Side-chain replacements in a minibinder against an Erysipelothrix HIT family protein

The target is a HIT family protein from Erysipelothrix sp.: MCIFCKIINKELDSETVYEDKDVIAIMDLNPLTKGHTLVIPKVHYKNILDTPPEVLKKVMVVAQKLAIQYMDTLKMEGFNLVVNNNSVAQQAVDHLHVHIIPRYNKDEINYLSKAK

The starting binder has 76 residues: QSELELQAIMRELRIAAENGDEKGVRKALKKIADGGYDETDIAIYANAVRIALDKKQEKLLRELAKEAGLDKYLSQ

Structure prediction before any mutation:
């Protein structure tokens, strides 16, 4: 049972942003920026490769609506939506999760470049 | 559109809560309760407002949301 399944089953604590019967959104424990959020289907799928389209649609709509409101509530100036698929792309947990990464002026994150 | 209208009311709610404006919070919550908006949208947007508030502001929001019958949409 993966860490997200344990959170969904309430076996581990989380800072829950939003939850319904299909989806949970939680704050990332090691946030890249203020408000870094993970949007996660309650049914376990490894990543985008094995996730049914109808499940992916629900997850992405929740991520979209949270990001829209975050523009106002967090005063973020932009954001990244990221899904890491397989370990070469730095997927660490084998349960689909969509990152919402709020972006702020001078946050010094260079997401599309190698950090050296 | 009704989703854009809800977003505007959620901004009103956030501003009122940030200012400790109980009357403004009640007014915004009444619009949400009476407006026939999608319950999923209410829950998503209200929680995005909640996480931006400090503890005192959040306490006010939760108390007045309970008064309006909307506390079921706020995550713990």
């Amino acid at each position: 049972m993966c860490i997200f399944c344990k959170i969904i089953n309430k076996e581990l604590d989380s800072e829950t942003v939003y939850e319904d019967k299909d989806v949970i959104a939680i704050m990332d424990l090691n946030p890249l920026t203020k408000g870094h959020t993970l949007v996660i289907p309650k049914v376990h799928y490894k990543n985008i490769l094995d996730t049914p389209p109808e499940v992916l649609k629900k997850v992405m709509v929740v991520a979209q609506k949270l990001a829209i409101q975050y523009m106002d509530t967090l005063k973020m100036e932009g954001f990244n939506l990221v899904v890491n698929n397989n370990s070469v792309a730095q997927q660490a947990v084998d349960h689909l999760h969509v990152h919402i990464i709020p972006r702020y002026n001078k946050d010094e994150i260079n997401y599309l470049s190698k950090a050296k | 559109q009704s989703e854009l209208e809800l977003q505007a009311i959620m901004r009103e709610l956030r501003i009122a809560a940030e200012n400790g404006d109980e009357k403004g919070v009640r007014k915004a919550l009444k619009k949400i309760a009476d407006g026939g908006y999608d319950e999923t949208d209410i829950a998503i947007y209200a929680n995005a407002v909640r996480i931006a508030l400090d503890k005192k502001q959040e306490k006010l929001l939760r108390e007045l949301a309970k008064e309006a019958g909307l506390d079921k949409y706020l995550s713990q």

The site joins a helical stretch of the target, V62 to T73, with a strand carrying V17 and Y18. Binder helix 3 lies across both, while helix 1 meets the target's K65, I68 and D72. All structures and binding outcomes here are predictions, with no experimental measurements behind them. Each mutant is compared with the parent sequence, meaning the best design so far.

Suppose someone swaps M10E into the binder. Is that an upgrade for binding? No, it is a large predicted downgrade. M10, in helix 1, only grazes target Q69, yet the mutant cannot be placed reliably on the target. So slight a contact does not explain the loss, though a charge may be poorly tolerated where nonpolar methionine sits.

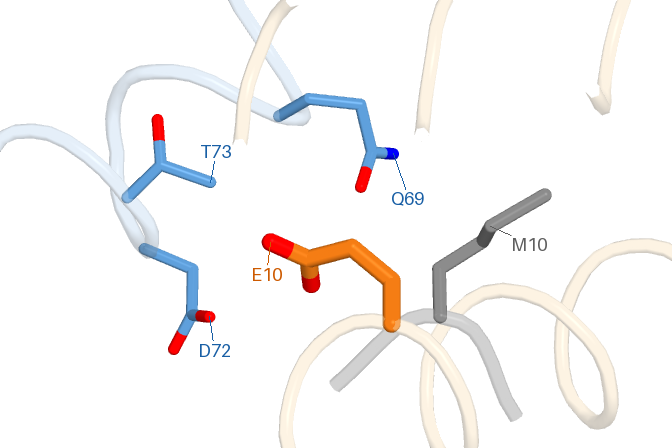
M10E near target Q69, D72 and T73, with the old side chain gray, the new one orange and target residues blue. The close-ups each come from a single predicted structure, whose polar contacts are dashed; some don't hold up in repeat predictions, and the text doesn't count them.

Would D41S with Y45D hurt the binder's grip? Yes, predicted binding weakens sharply. In the parent's helix 3, D41 forms a salt bridge with target K65, and Y45 rests against target K65 and Q69. The mutant has no dependable bound structure. Losing the charge pair or the ring could be responsible, but the two effects cannot be separated.

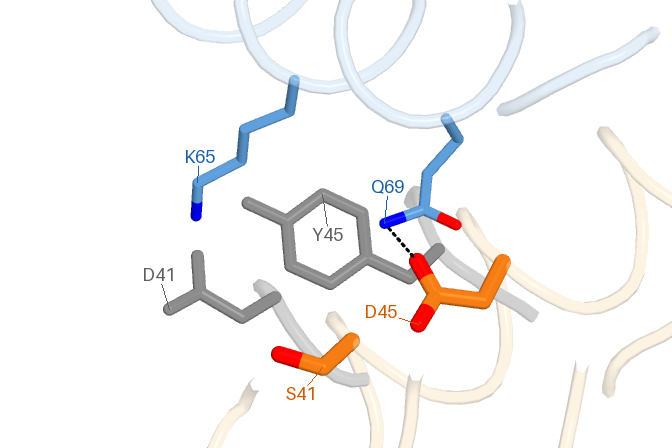
D41S and Y45D beside target K65 and Q69.

Does A52L affect how the binder binds? It seems to: modelled binding is much weaker. A52, in helix 3, sits against target T73, and with leucine no clear docking arrangement emerges. Leucine is probably too long for the space.

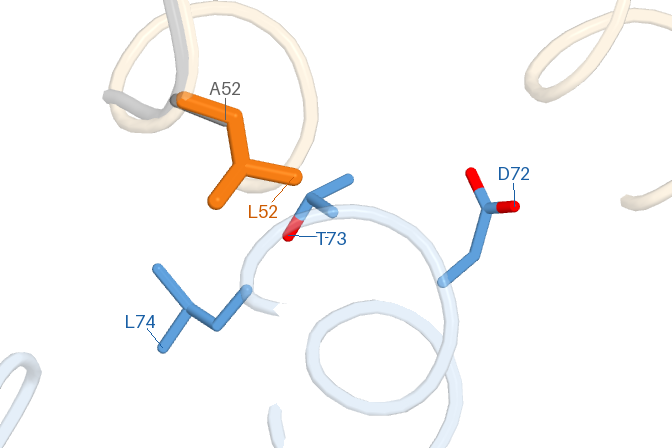
A52L laid onto the parent's pose, with target D72, T73 and L74.

Is the Y45F mutant worth pursuing? Not for binding in this parent; the prediction is about unchanged. Phenylalanine keeps both contacts with target K65 and Q69, suggesting that the tyrosine hydroxyl is dispensable. Elsewhere, binder D41 loses its packing against target K65, and binder R50 its hydrogen bond to the target's V17 backbone. The starting design remains the parent sequence.

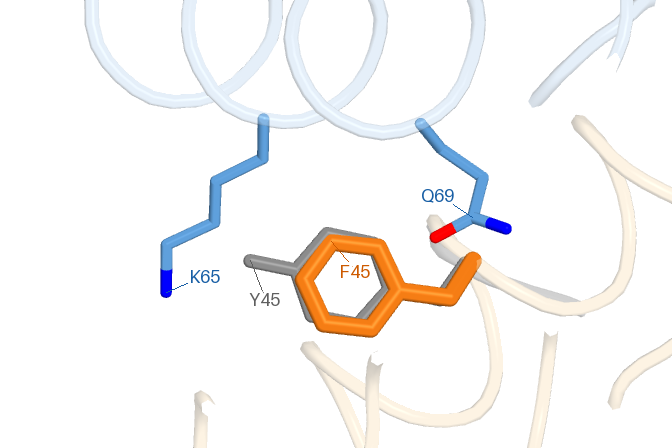
Y45F beside target K65 and Q69.

Suppose R11K and E58R go in together. Is that an upgrade? Yes, predicted binding improves. In helix 1, K11 still touches target D72 but lacks arginine's salt bridge to it. In helix 4, E58 has no lasting target contact, whereas R58 forms a salt bridge with target E15. Binder D41 also stops packing against target K65. The new charge pair plausibly outweighs the losses, although neither replacement is tested alone. Both enter the parent sequence.

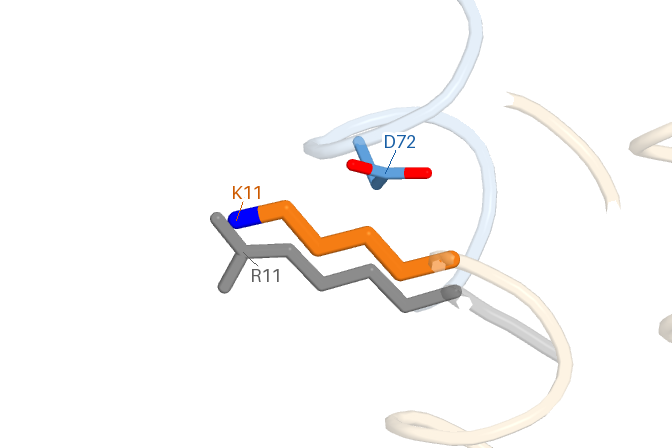
R11K beside target D72.

Would K11D loosen the binder's hold? Yes, binding is expected to weaken greatly. K11 lies against target D72, and the aspartate mutant finds no convincing position on the target. Arginine and lysine both fit here, so repulsion between two acidic side chains is a likely cause.

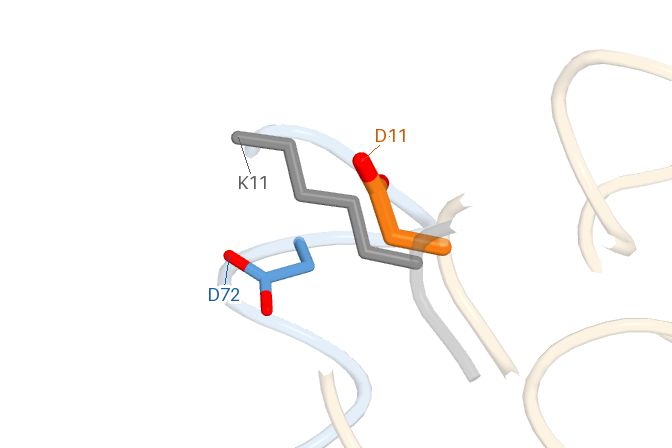
K11D beside target D72.

Do I44W and A48K together change binding? They seem to: computed binding is far weaker. Both positions lie in helix 3, where I44 nestles among target Y18, V62, K65 and L66, and A48 meets target Q69 and Y70. No trustworthy complex emerges for the mutant. Either larger side chain could crowd this snug patch, and lysine may also bury a charge.

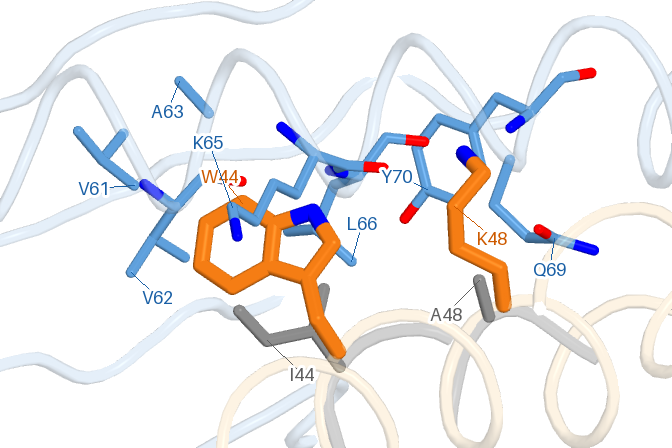
I44W and A48K laid onto the parent's pose, with target residues including V62, K65, L66, Q69 and Y70.

Is Y45F worth pursuing in the parent that carries K11 and R58? Yes, it is predicted to bind better. Either ring contacts target K65 and Q69, so the local contacts do not explain the gain. The differences appear at the binder's tail, where S75 gains a hydrogen bond to the target's E19 backbone and Q76 settles against target T16. The value of this replacement apparently depends on the surrounding sequence. F45 is carried forward.

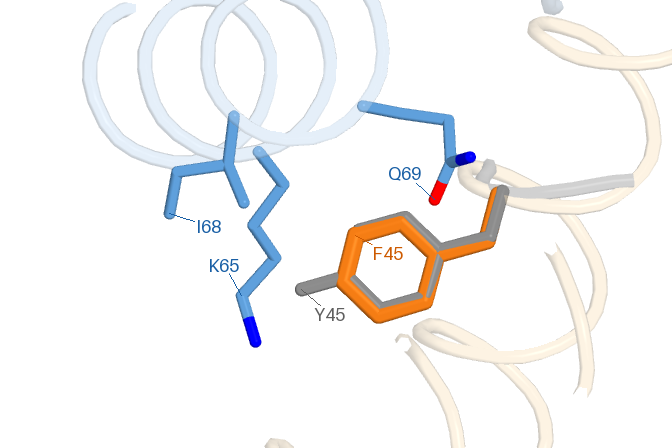
Y45F with target K65, I68 and Q69.

Suppose someone swaps in E3K. Would that be an upgrade? No, it is a steep downgrade in predicted binding. E3, in helix 1, forms a salt bridge with target K65. Lysine puts a positive charge near that same residue, presumably turning attraction into repulsion.

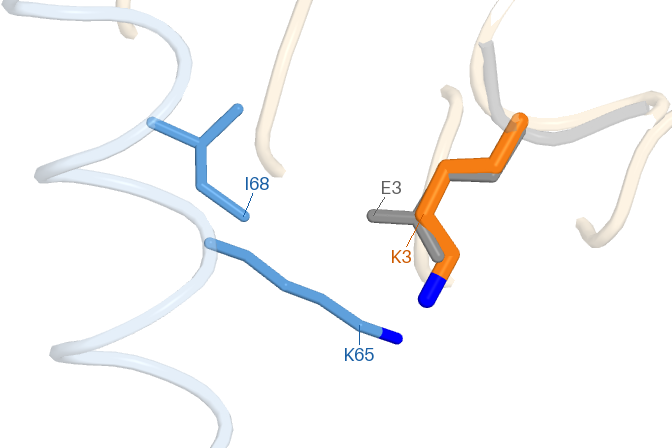
E3K near target K65 and I68.

Would K11Y with V49T hurt the binder's grip? Yes, the modelled grip is much weaker. Y11 only brushes target D72, against which K11 packs. In helix 3, V49 lightly touches target Q69 and T73, and T49 keeps only the latter. That helix gains contacts with target V17, Y18 and T73, but binder E3, Q7 and I44 lose theirs with target K65, I68 and V62, respectively. The binder may be shifting at the expense of helix 1, through either replacement or both.

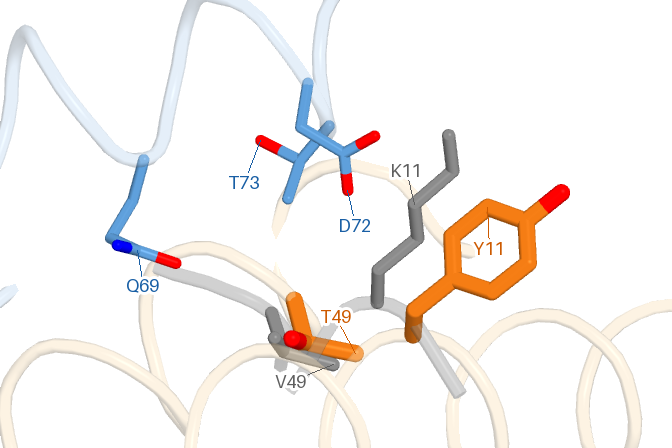
K11Y and V49T with target Q69, D72 and T73.

Does S75N affect binding? It does not appear to, as the prediction is about the same. In the binder's tail loop, both serine and asparagine touch target Y18 and hydrogen bond to the target's E19 backbone. Asparagine adds packing against E19, perhaps offset as binder A43, F45 and N47 lose contact with target Y18, Q69 and V17, respectively. The parent keeps serine.

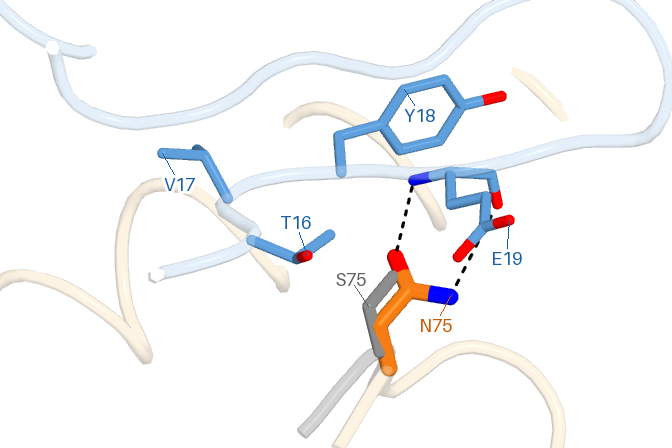
S75N with target T16, V17, Y18 and E19.

Is the F45L mutant worth pursuing? No, it is predicted to bind far worse. Leucine keeps the contact with target Q69 but loses the one with K65. Also gone are binder E3's salt bridge to target K65, Q7's packing against target I68 and S75's hydrogen bond to target E19. A flat aromatic ring may support the lysine's long side chain in a way that leucine cannot.

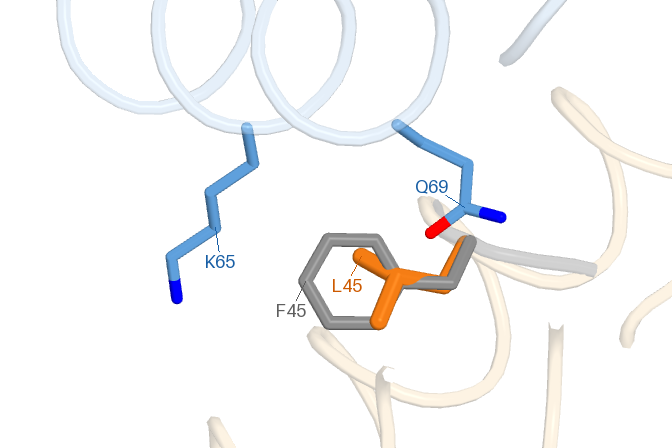
F45L beside target K65 and Q69.

Suppose the binder takes S75V. Is that an upgrade? Yes, computed binding improves. Valine gives up the hydrogen bond to target E19 and lies against target T16 as well as Y18, while binder Q76 leaves T16. Since polar asparagine brings no gain, nonpolar packing seems more useful here than the hydrogen bond. V75 joins the parent sequence.

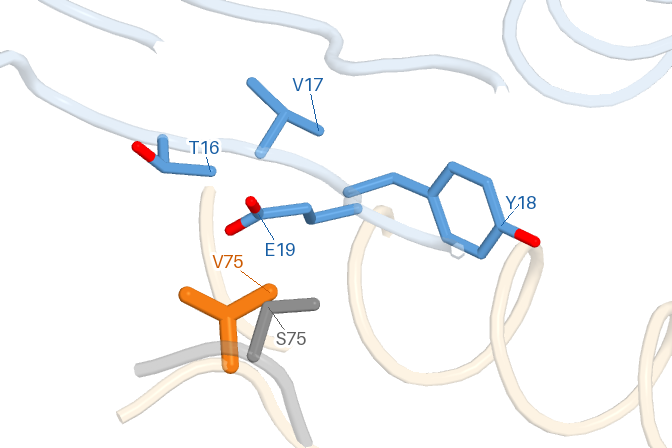
S75V with target T16, V17, Y18 and E19.

Would N47I hurt the binder's hold on the target? Yes, predicted binding falls steeply. N47, in helix 3, rests against target V17, and the mutant's placement is uncertain. That contact does not explain the result, since isoleucine ordinarily suits a valine neighbor. Its branched shape may fit poorly, or the polar amide may matter.

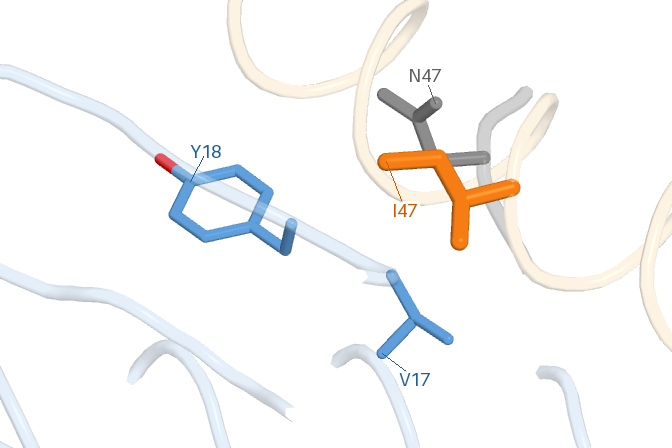
N47I beside target V17 and Y18.

Does A52V alter binding? Apparently not; modelled binding holds about steady. Valine keeps the contact with target T73 and reaches target L74. Binder A48 gains a backbone hydrogen bond to T73, while binder V49 loses its packing against target Q69. There seems to be room for valine, unlike leucine, but no net benefit, so A52 stays.

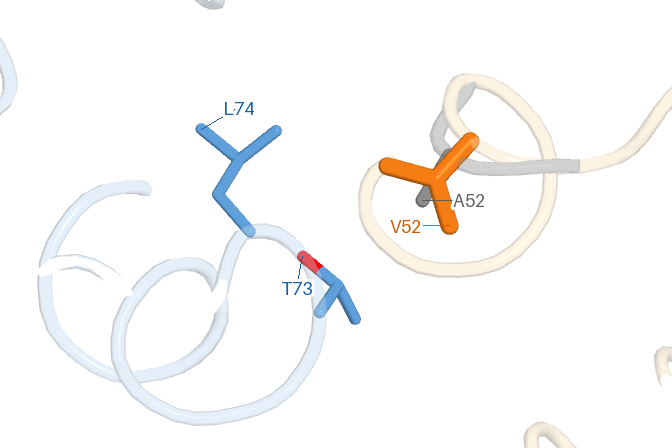
A52V beside target T73 and L74.

Is the R14K mutant worth pursuing? No, it is expected to bind much worse. R14, in helix 1, touches target D72 and T73 and forms a salt bridge with D72, despite the target's positive K75 nearby. Lysine retains only the T73 contact, and binder V49 no longer packs against target Q69. Arginine's longer reach and broad charged tip probably sustain this parent's only salt bridge to D72.

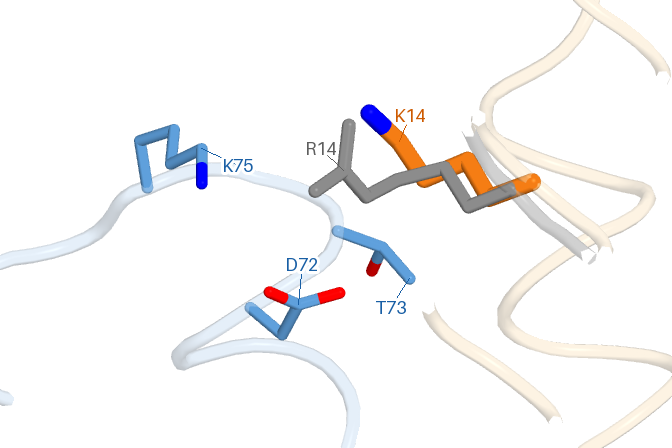
R14K with target D72, T73 and K75.

The best design overall carries R11K, Y45F, E58R and S75V. It has a confidently modelled interface and is predicted to bind far better than the starting design.

Its sequence is: QSELELQAIMKELRIAAENGDEKGVRKALKKIADGGYDETDIAIFANAVRIALDKKQRKLLRELAKEAGLDKYLVQ

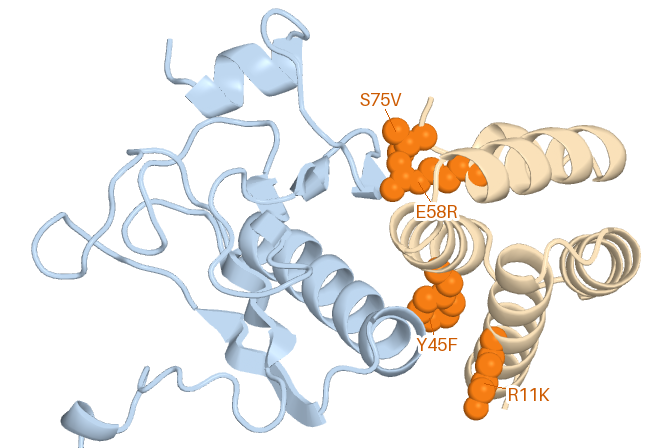
The whole final complex, with the target pale blue, the binder pale orange and the side chains that differ from the start as orange spheres.

The predictions favor a binder whose helix 3 fits closely across the target's helix and strand. That means isoleucine at 44 among target Y18, V62 and L66, an aromatic ring at 45 against target K65, preferably phenylalanine, and small side chains at 48 and 52. Binder N47, R50 and I51 engage the region around target V17, and valine at binder position 75 adds packing against target T16 and Y18.

Around this core, they favor complementary charges: binder E3 and D41 facing target K65, R14 and a basic residue at 11 facing target D72, and R58 facing target E15. The replacements at 41, 44, 48 and 58 occur only in pairs, so those preferences are less certain. The predictions argue against reversing the charge at binder position 3 or 11, shortening R14 to lysine, enlarging 44 and 48 together, and placing glutamate at 10, isoleucine at 47 or leucine at 45 or 52.